Minibinder mutations against a Paenibacillus DUF4352 domain-containing protein

Target: MDAAGETVKEEPSKEAATEPAKEEPKEVSNKPGEKFTLGDWEVVLDSFEFDQKVSADMFSSSADEGNKFLILNYTVTNNGKEAKDFTSIIGGVSMKAIFKEEYEYNYTVTMIDGDLGTGSIKPLATKSGFVVIEVPDSVADSKESLVVKLEDKDKAQITLR

Starting binder (63 residues): QIREYEFFLYIIIDKKDLDNKDKIDSYILKEIRSLKKYLIELFKTKKLREEYRINFKIKIYFN

Predicted complex (target, then binder):
């Protein structure tokens, strides 16, 4: 595994003594409030909470009975050269809540104003809004571990508890 | 008194269409925005908007 000049040619070398930056991920995790990068995004999870619904004006969306929304309030900056979606109905970044390192829950787009999946973000623009992940009440009310994992070109995660 | 309308939007996506994700995504967003505008027009007075709520749920299925 050659970091240097693999655009080049042949060489080197089985003495990979200096795989410098190719560290194995140690499950380094961000905390709420910490700015981190994810691909071309700069991301901050400003806060999170659990609720039965999200609302704006006359529109709302509710979790199913027995569930709650994990509401992730983000501020994100698009440092790419094209407008793109942080979240979207089909595309966007991959984002999952992982409970007890075993159970995975995907986000959904509610189309409620403020949901980050409702529009693209222009190059160099910053937007604040939310993403929801529906989880059972038992997950919402538990003290066990809960981590948000994100992927877009590279990987990141945020430890919630 | 507030009346709540439940609105379930079931979106079925054929797996063969996933090669056009961005186009499908834009189309779905545009259709949902049009629906919201239509609903807002139906409740065009402030009094009606204060009396009615629309609970909106999107479910996506891959076929």
């Amino acid at each position: 595994m050659d970091a240097a000049g693999e655009t080049v040619k042949e060489e080197p070398s089985k003495e990979a003594a200096t795989e410098p930056a190719k560290e194995e991920p140690k499950e380094v995790s961000n905390k709420p409030g910490e700015k981190f990068t994810l691909g071309d995004w700069e991301v901050v999870l400003d806060s999170f909470e659990f609720d039965q619904k999200v609302s704006a004006d006359m529109f709302s969306s509710s979790a199913d009975e027995g569930n709650k929304f994990l509401i992730l309030n983000y501020t994100v900056t698009n440092n790419g050269k094209e407008a793109k979606d942080f979240t979207s109905i089909i595309g966007g970044v991959s984002m999952k809540a992982i409970f007890k390192e075993e159970y995975e829950y995907n986000y959904t787009v509610t189309m409620i104003d403020g949901d980050l999946g409702t529009g693209s973000i222009k190059p160099l623009a910053t937007k604040s809004g939310f993403v929801v992940i529906e989880v059972p009440d038992s997950v919402a009310d538990s003290k066990e571990s809960l981590v948000v994992k994100l992927e877009d070109k590279d990987k990141a995660q945020i430890t919630l508890r | 008194q507030i009346r709540e309308y439940e609105f379930f939007l079931y979106i079925i996506i054929d797996k063969k269409d996933l090669d056009n994700k961005d186009k499908i995504d834009s189309y779905i967003l545009k259709e949902i925005r049009s629906l919201k505008k239509y609903l807002i027009e139906l409740f065009k007075t402030k009094k009606l908007r204060e009396e009615y709520r629309i609970n909106f749920k999107i479910k996506i299925y891959f076929n």

The binder's second strand pairs with the target around Met58 to Ser62, while its helix lies across target Phe59, Met111, Ile89 and Ile90. All structures and outcomes here are computed, and none has been measured. Mutations are always in the binder, and each step is compared with the reference, the best design so far.

1. I24Y/L29W/I54Q replaces residues that touch target Ile90, Ile89/Met111 and Met58/Phe59, respectively. The predicted association deteriorates sharply, and no reliable complex emerges. The aromatics may crowd the helix face, and glutamine may suit its nonpolar surroundings poorly.

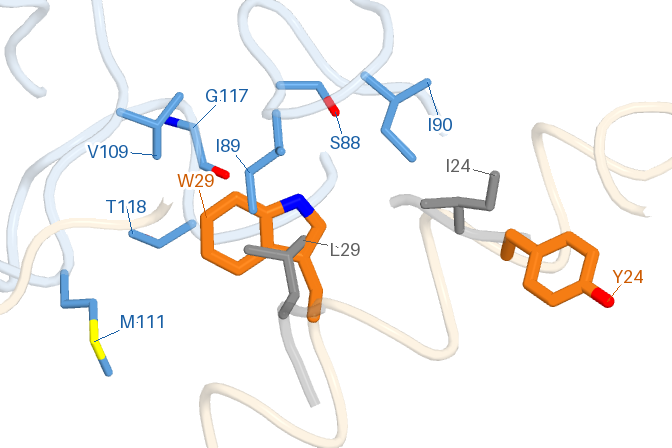
L29W and I24Y near target Ile89, Ile90 and Met111, with old side chains gray, new ones orange and target residues blue. In every panel, a dashed line is a polar contact in that particular model; the description keeps to bonds found in a majority of the models.

2. I32L/F43V/N55D changes contacts with target Met111, Met58 and Ser60 to Ser62, respectively. Given these, the binder is expected to bind no differently. The packing persists, and binder Asp55 keeps the serine hydrogen bonds while adding one to the target backbone, without evident benefit.

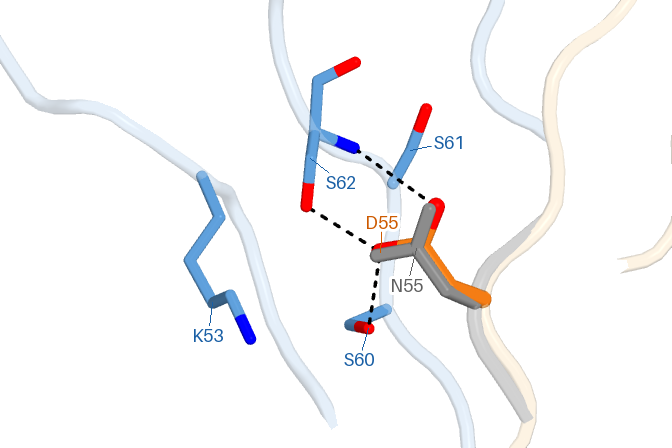
N55D beside target Ser60, Ser61 and Ser62.

3. In I32V/K36Y/L39Y, binder Ile32 touches target Met111, Leu39 touches target Phe59, and Lys36 reaches both and pairs with target Asp113. The set is predicted to reduce affinity. Binder Tyr36 still packs and bonds to the target backbone, but the salt bridge is gone, a plausible cause.

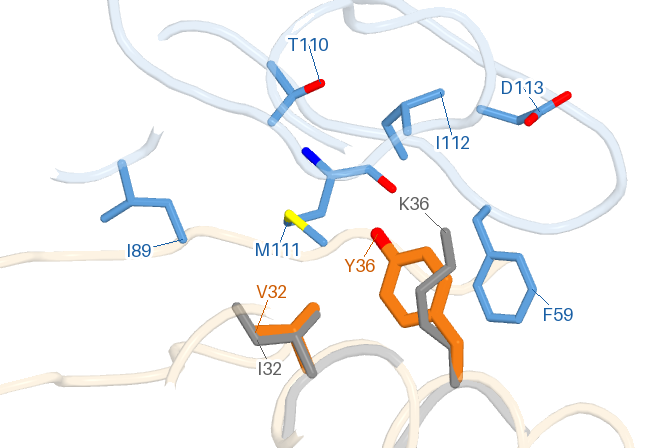
K36Y and I32V near target Phe59, Met111 and Asp113.

4. I32V/L39K/Y52F/I54L alters binder Ile32, on target Met111, and three residues around target Met58 and Phe59. The predicted effect on binding is a large reduction, with no dependable placement of the binder. A charged lysine beside target Phe59 is one suspect, though nothing isolates it.

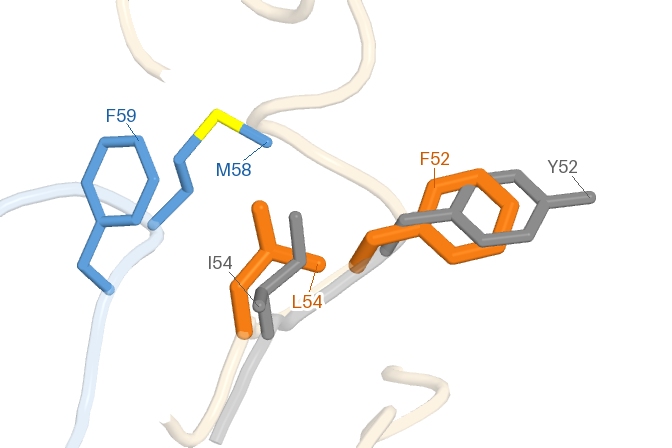
I54L and Y52F beside target Met58 and Phe59.

5. D25N/F56L changes binder Asp25, which bonds to the backbone of target Ile89 and Ile90 near target Asp85, and binder Phe56, whose backbone bonds to target Ser60 and Ser61. The prediction: a better binder, and the new reference. Binder Asn25 removes the like-charge pairing and bonds to target Ser88, while Leu56 adds packing on target Phe59. Either could explain the gain.

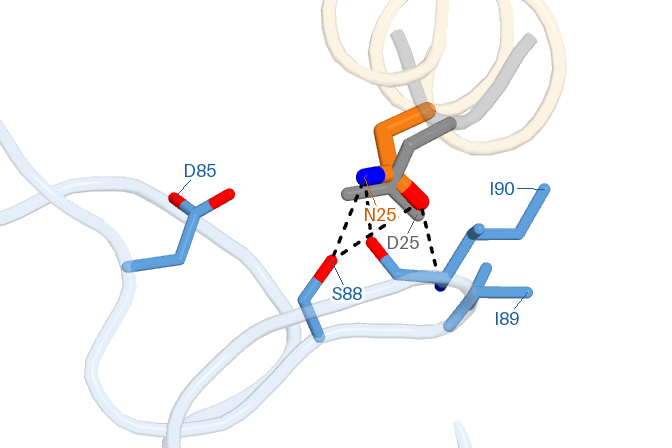
D25N near target Asp85, Ser88, Ile89 and Ile90.

6. E4L/R33V/I40T/Y52F replaces binder Glu4 (paired with target Lys53), Arg33 (bonded to the target Thr118 backbone), Ile40 (on target Met58 and Phe59) and Tyr52 (grazing target Met58). The variant is modelled as affinity-reducing. The salt bridge and backbone bond vanish and binder Thr40 makes only faint contact, so the cost is probably shared.

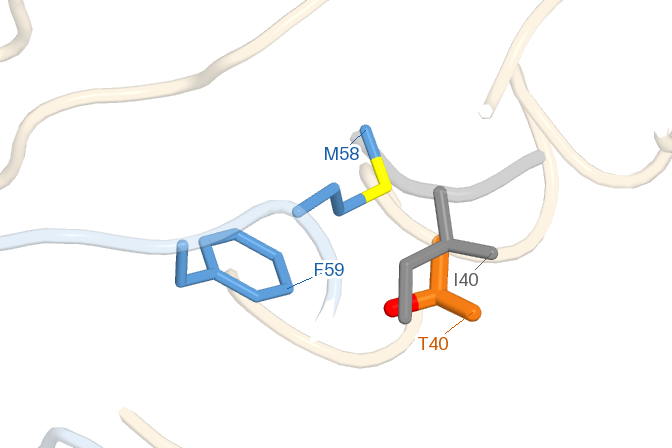
I40T beside target Met58 and Phe59.

7. D22G/I40F/N55D involves binder Asp22, near target Asp85, Ile40, on target Met58 and Phe59, and Asn55, on the target serines. The predicted association holds. The new side chains at 40 and 55 keep their partners, and removing this second acid near target Asp85 brings no net gain.

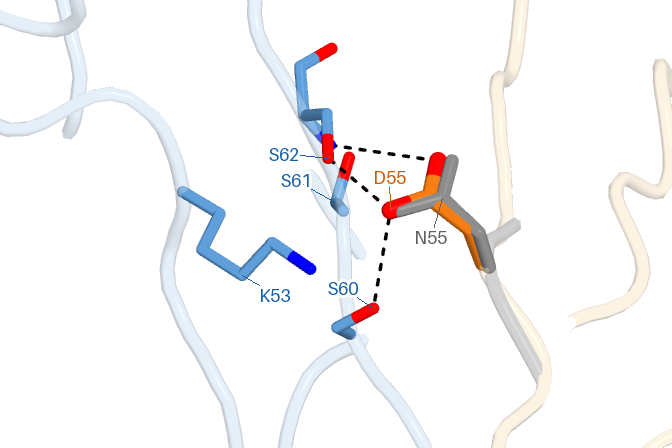
N55D with target Lys53 and Ser60 to Ser62.

8. I13L/L56S/I58Q changes residues packed on target Ile90, Phe59 and Met111, respectively. With these, the binder is predicted to bind worse. Binder Leu13 keeps its contact, but Ser56 trades target Phe59 for Met111, which Gln58 leaves. Both add hydrogen bonds to the target backbone, which apparently cannot replace the nonpolar packing.

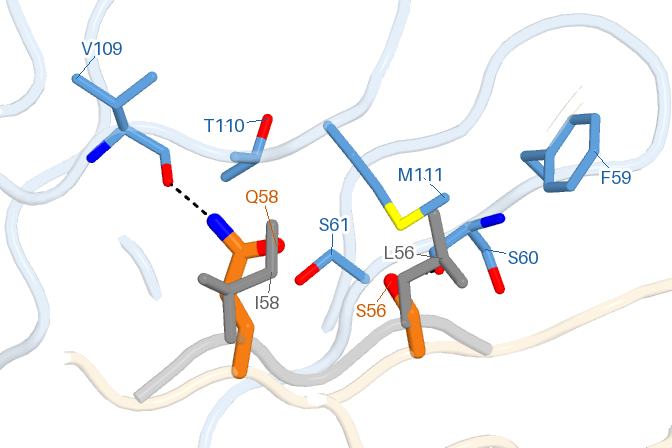
L56S and I58Q near target Phe59, Ser60, Val109 and Met111.

9. K36E/I54F/L56A alters three residues that touch target Phe59, including the lysine paired with target Asp113. It is predicted to reduce affinity greatly. The strand pairing survives, but binder Glu36 and Ala56 both lose target Phe59, and an acid replacing the salt bridge probably repels target Asp113.

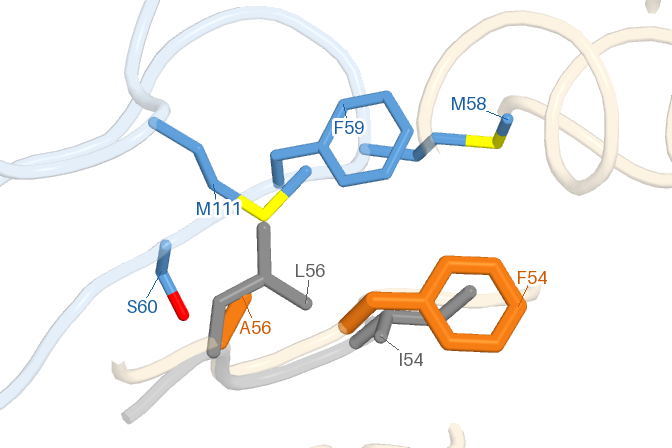
I54F and L56A near target Met58, Phe59, Ser60 and Met111.

10. N25V/I40F/N55T/K59Y replaces binder Asn25 (bonded to target Ser88 and Ile90), Ile40 (on target Met58 and Phe59), Asn55 (bonded to target Ser60 and Ser62) and Lys59 (loosely near target Asp64). The computed effect on binding is a reduction. Binder Val25 only packs, Thr55 bonds only to target Ser60, Phe40 sits loosely and Tyr59 loses contact. The missing hydrogen bonds are a likely cause.

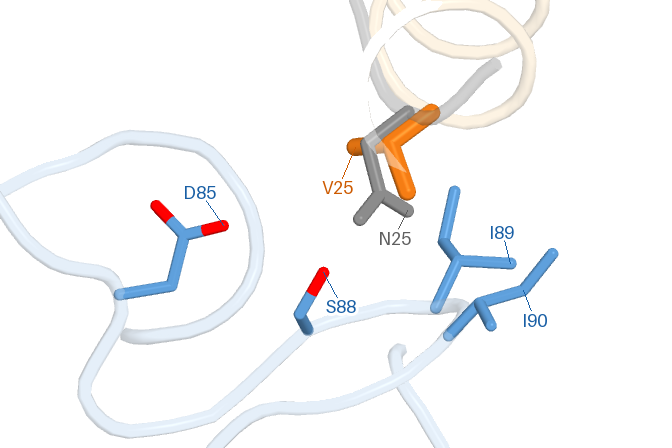
N25V near target Ser88, Ile89 and Ile90.

11. R53L/I54D changes two strand residues resting on target Met58, the second also pairing with the target backbone and touching target Phe59. The prediction: a far worse binder, with no trustworthy complex. Burying an aspartate here is probably costly, and it also favors strands poorly.

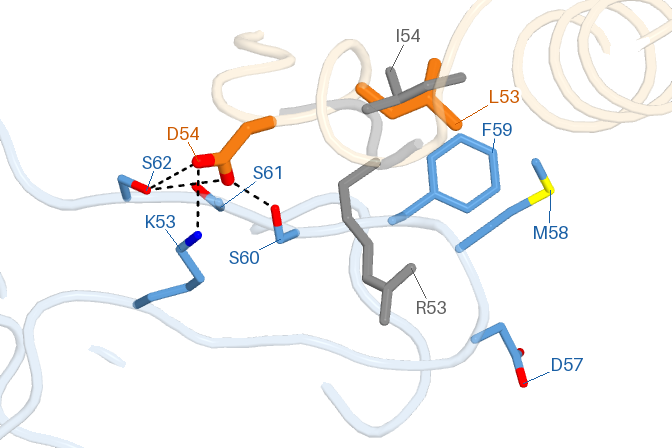
I54D and R53L along target Asp57 to Ser62.

12. E4D/K36I changes the binder's salt-bridge partners for target Lys53 and Asp113. The variant is predicted to be affinity-reducing. Binder Asp4 keeps its charge but seems too short to reach, and Ile36 retains only packing on target Phe59. Both bridges are lost, so their costs cannot be separated.

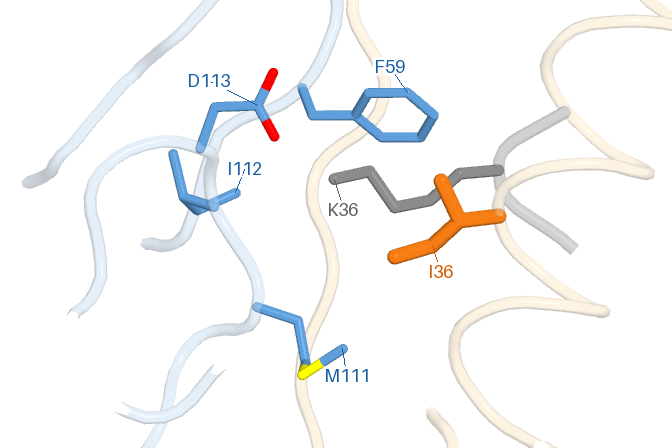
K36I near target Phe59, Met111 and Asp113.

13. I32L/R33F/I54L/F62Y alters binder Ile32 (on target Met111), Arg33 (bonded to target Thr118), Ile54 (on target Met58 and Phe59) and Phe62 (no stable contact). The modelled association improves, making this the reference. Both leucines keep their contacts, binder Tyr62 brushes target Ile89, and Phe33 packs on target Met111 and Thr118, perhaps outweighing a few lost hydrogen bonds. I54L alone is therefore unlikely to explain step 4.

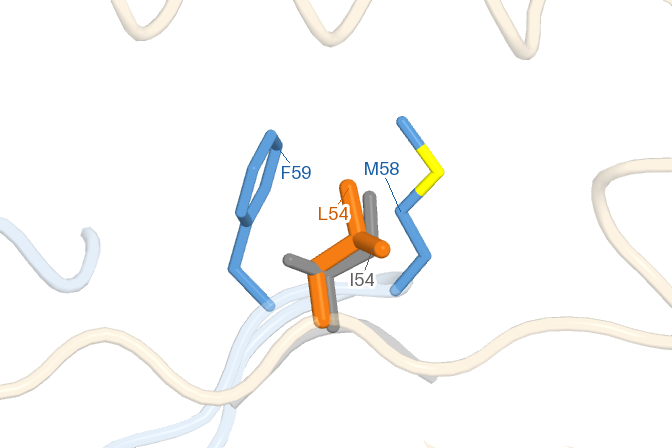
I54L beside target Met58 and Phe59.

14. In L9I/I40F/Y52F, binder Leu9 has no lasting contact, Ile40 touches target Phe59 and Tyr52 grazes target Met58. Given these mutations, the binder is predicted to bind better, and it becomes the reference. Binder Phe40 and Arg49 now reach target Met58. Fuller cover of that methionine may help, although I40F brings no gain in the combinations of steps 7 and 10.

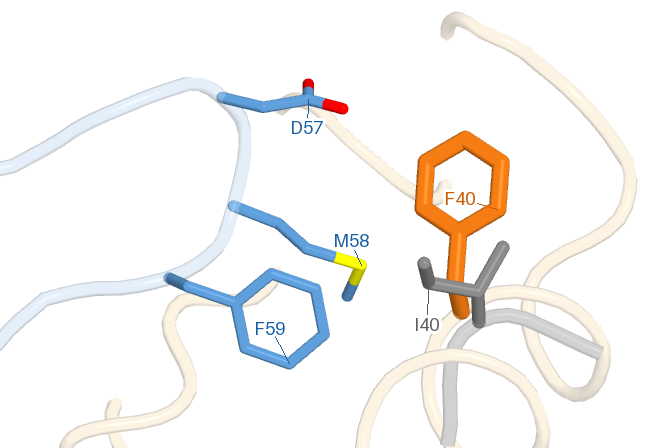
I40F near target Asp57, Met58 and Phe59.

15. L18E/K36I/F52L replaces binder Leu18, on target Ile90, Lys36, paired with target Asp113, and Phe52, at the edge of target Met58. It is predicted to reduce affinity severely, and the binder finds no convincing position. Losing the salt bridge while placing a charge beside target Ile90 probably weakens two parts of the site at once.

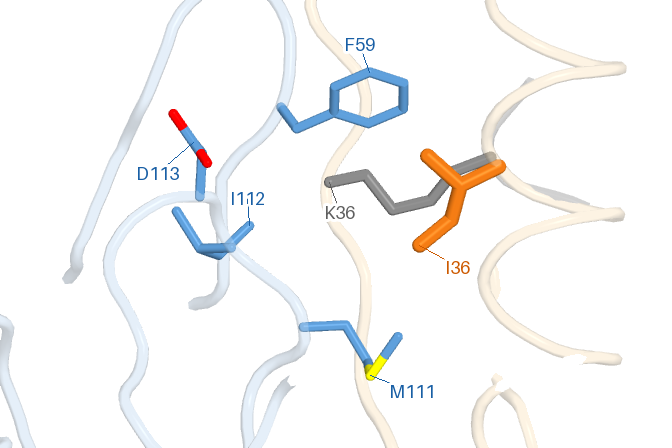
K36I with target Phe59, Met111, Ile112 and Asp113.

16. K23I/F40L/E51P changes binder Phe40, on target Met58 and Phe59, and two residues without stable target contacts. The predicted effect on binding is an improvement, and all three are kept. Binder Leu40 holds both partners, Phe52 settles onto target Met58 as three other residues leave it, and Glu4 regains a bond to target Ser60. The contacts do not clearly explain the gain; proline may stiffen the loop before the strand.

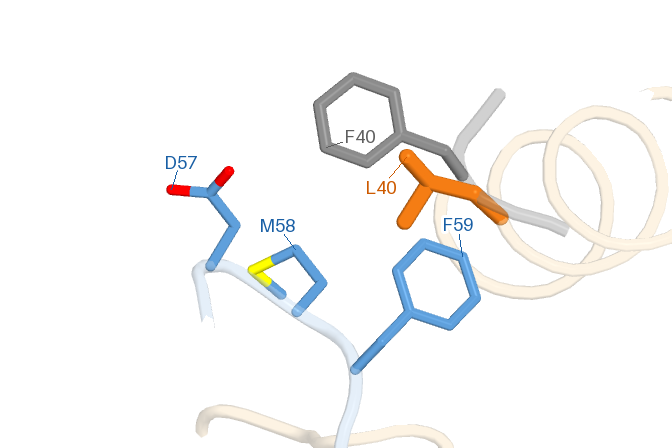
F40L near target Asp57, Met58 and Phe59.

The best design combines steps 5, 13, 14 and 16. It forms a confidently modelled interface and is predicted to bind far better than the start.

Final binder: QIREYEFFIYIIIDKKDLDNKDIINSYILKELFSLKKYLLELFKTKKLREPFRLNLKIKIYYN

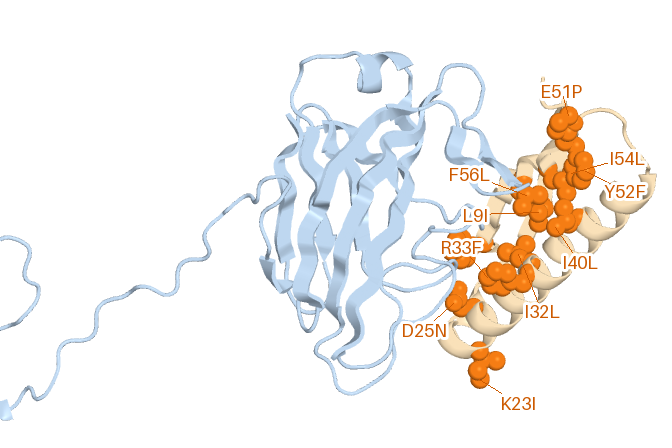
The final complex, with the target pale blue, the binder pale orange and side chains that differ from the start as orange spheres.

The predictions favor a binder strand that pairs with target Met58 to Ser61, with leucines at binder 40, 54 and 56 around target Phe59 and asparagine or aspartate at 55 for the serines. Target Met111 suits nonpolar cover from binder 29, 32, 33 and 58. Target Ile89 and Ile90 suit aliphatic neighbors, plus a neutral hydrogen-bonding side chain at binder 25. Binder Lys36 and Glu4 are worth keeping for target Asp113 and Lys53, since every variant replacing either is predicted to bind worse.

The predictions disfavor polar or charged replacements in the nonpolar patches, particularly at binder 54, very small side chains at 56, and bulky aromatics at 24 and 29 together. Every step combines mutations, so these preferences remain inferences.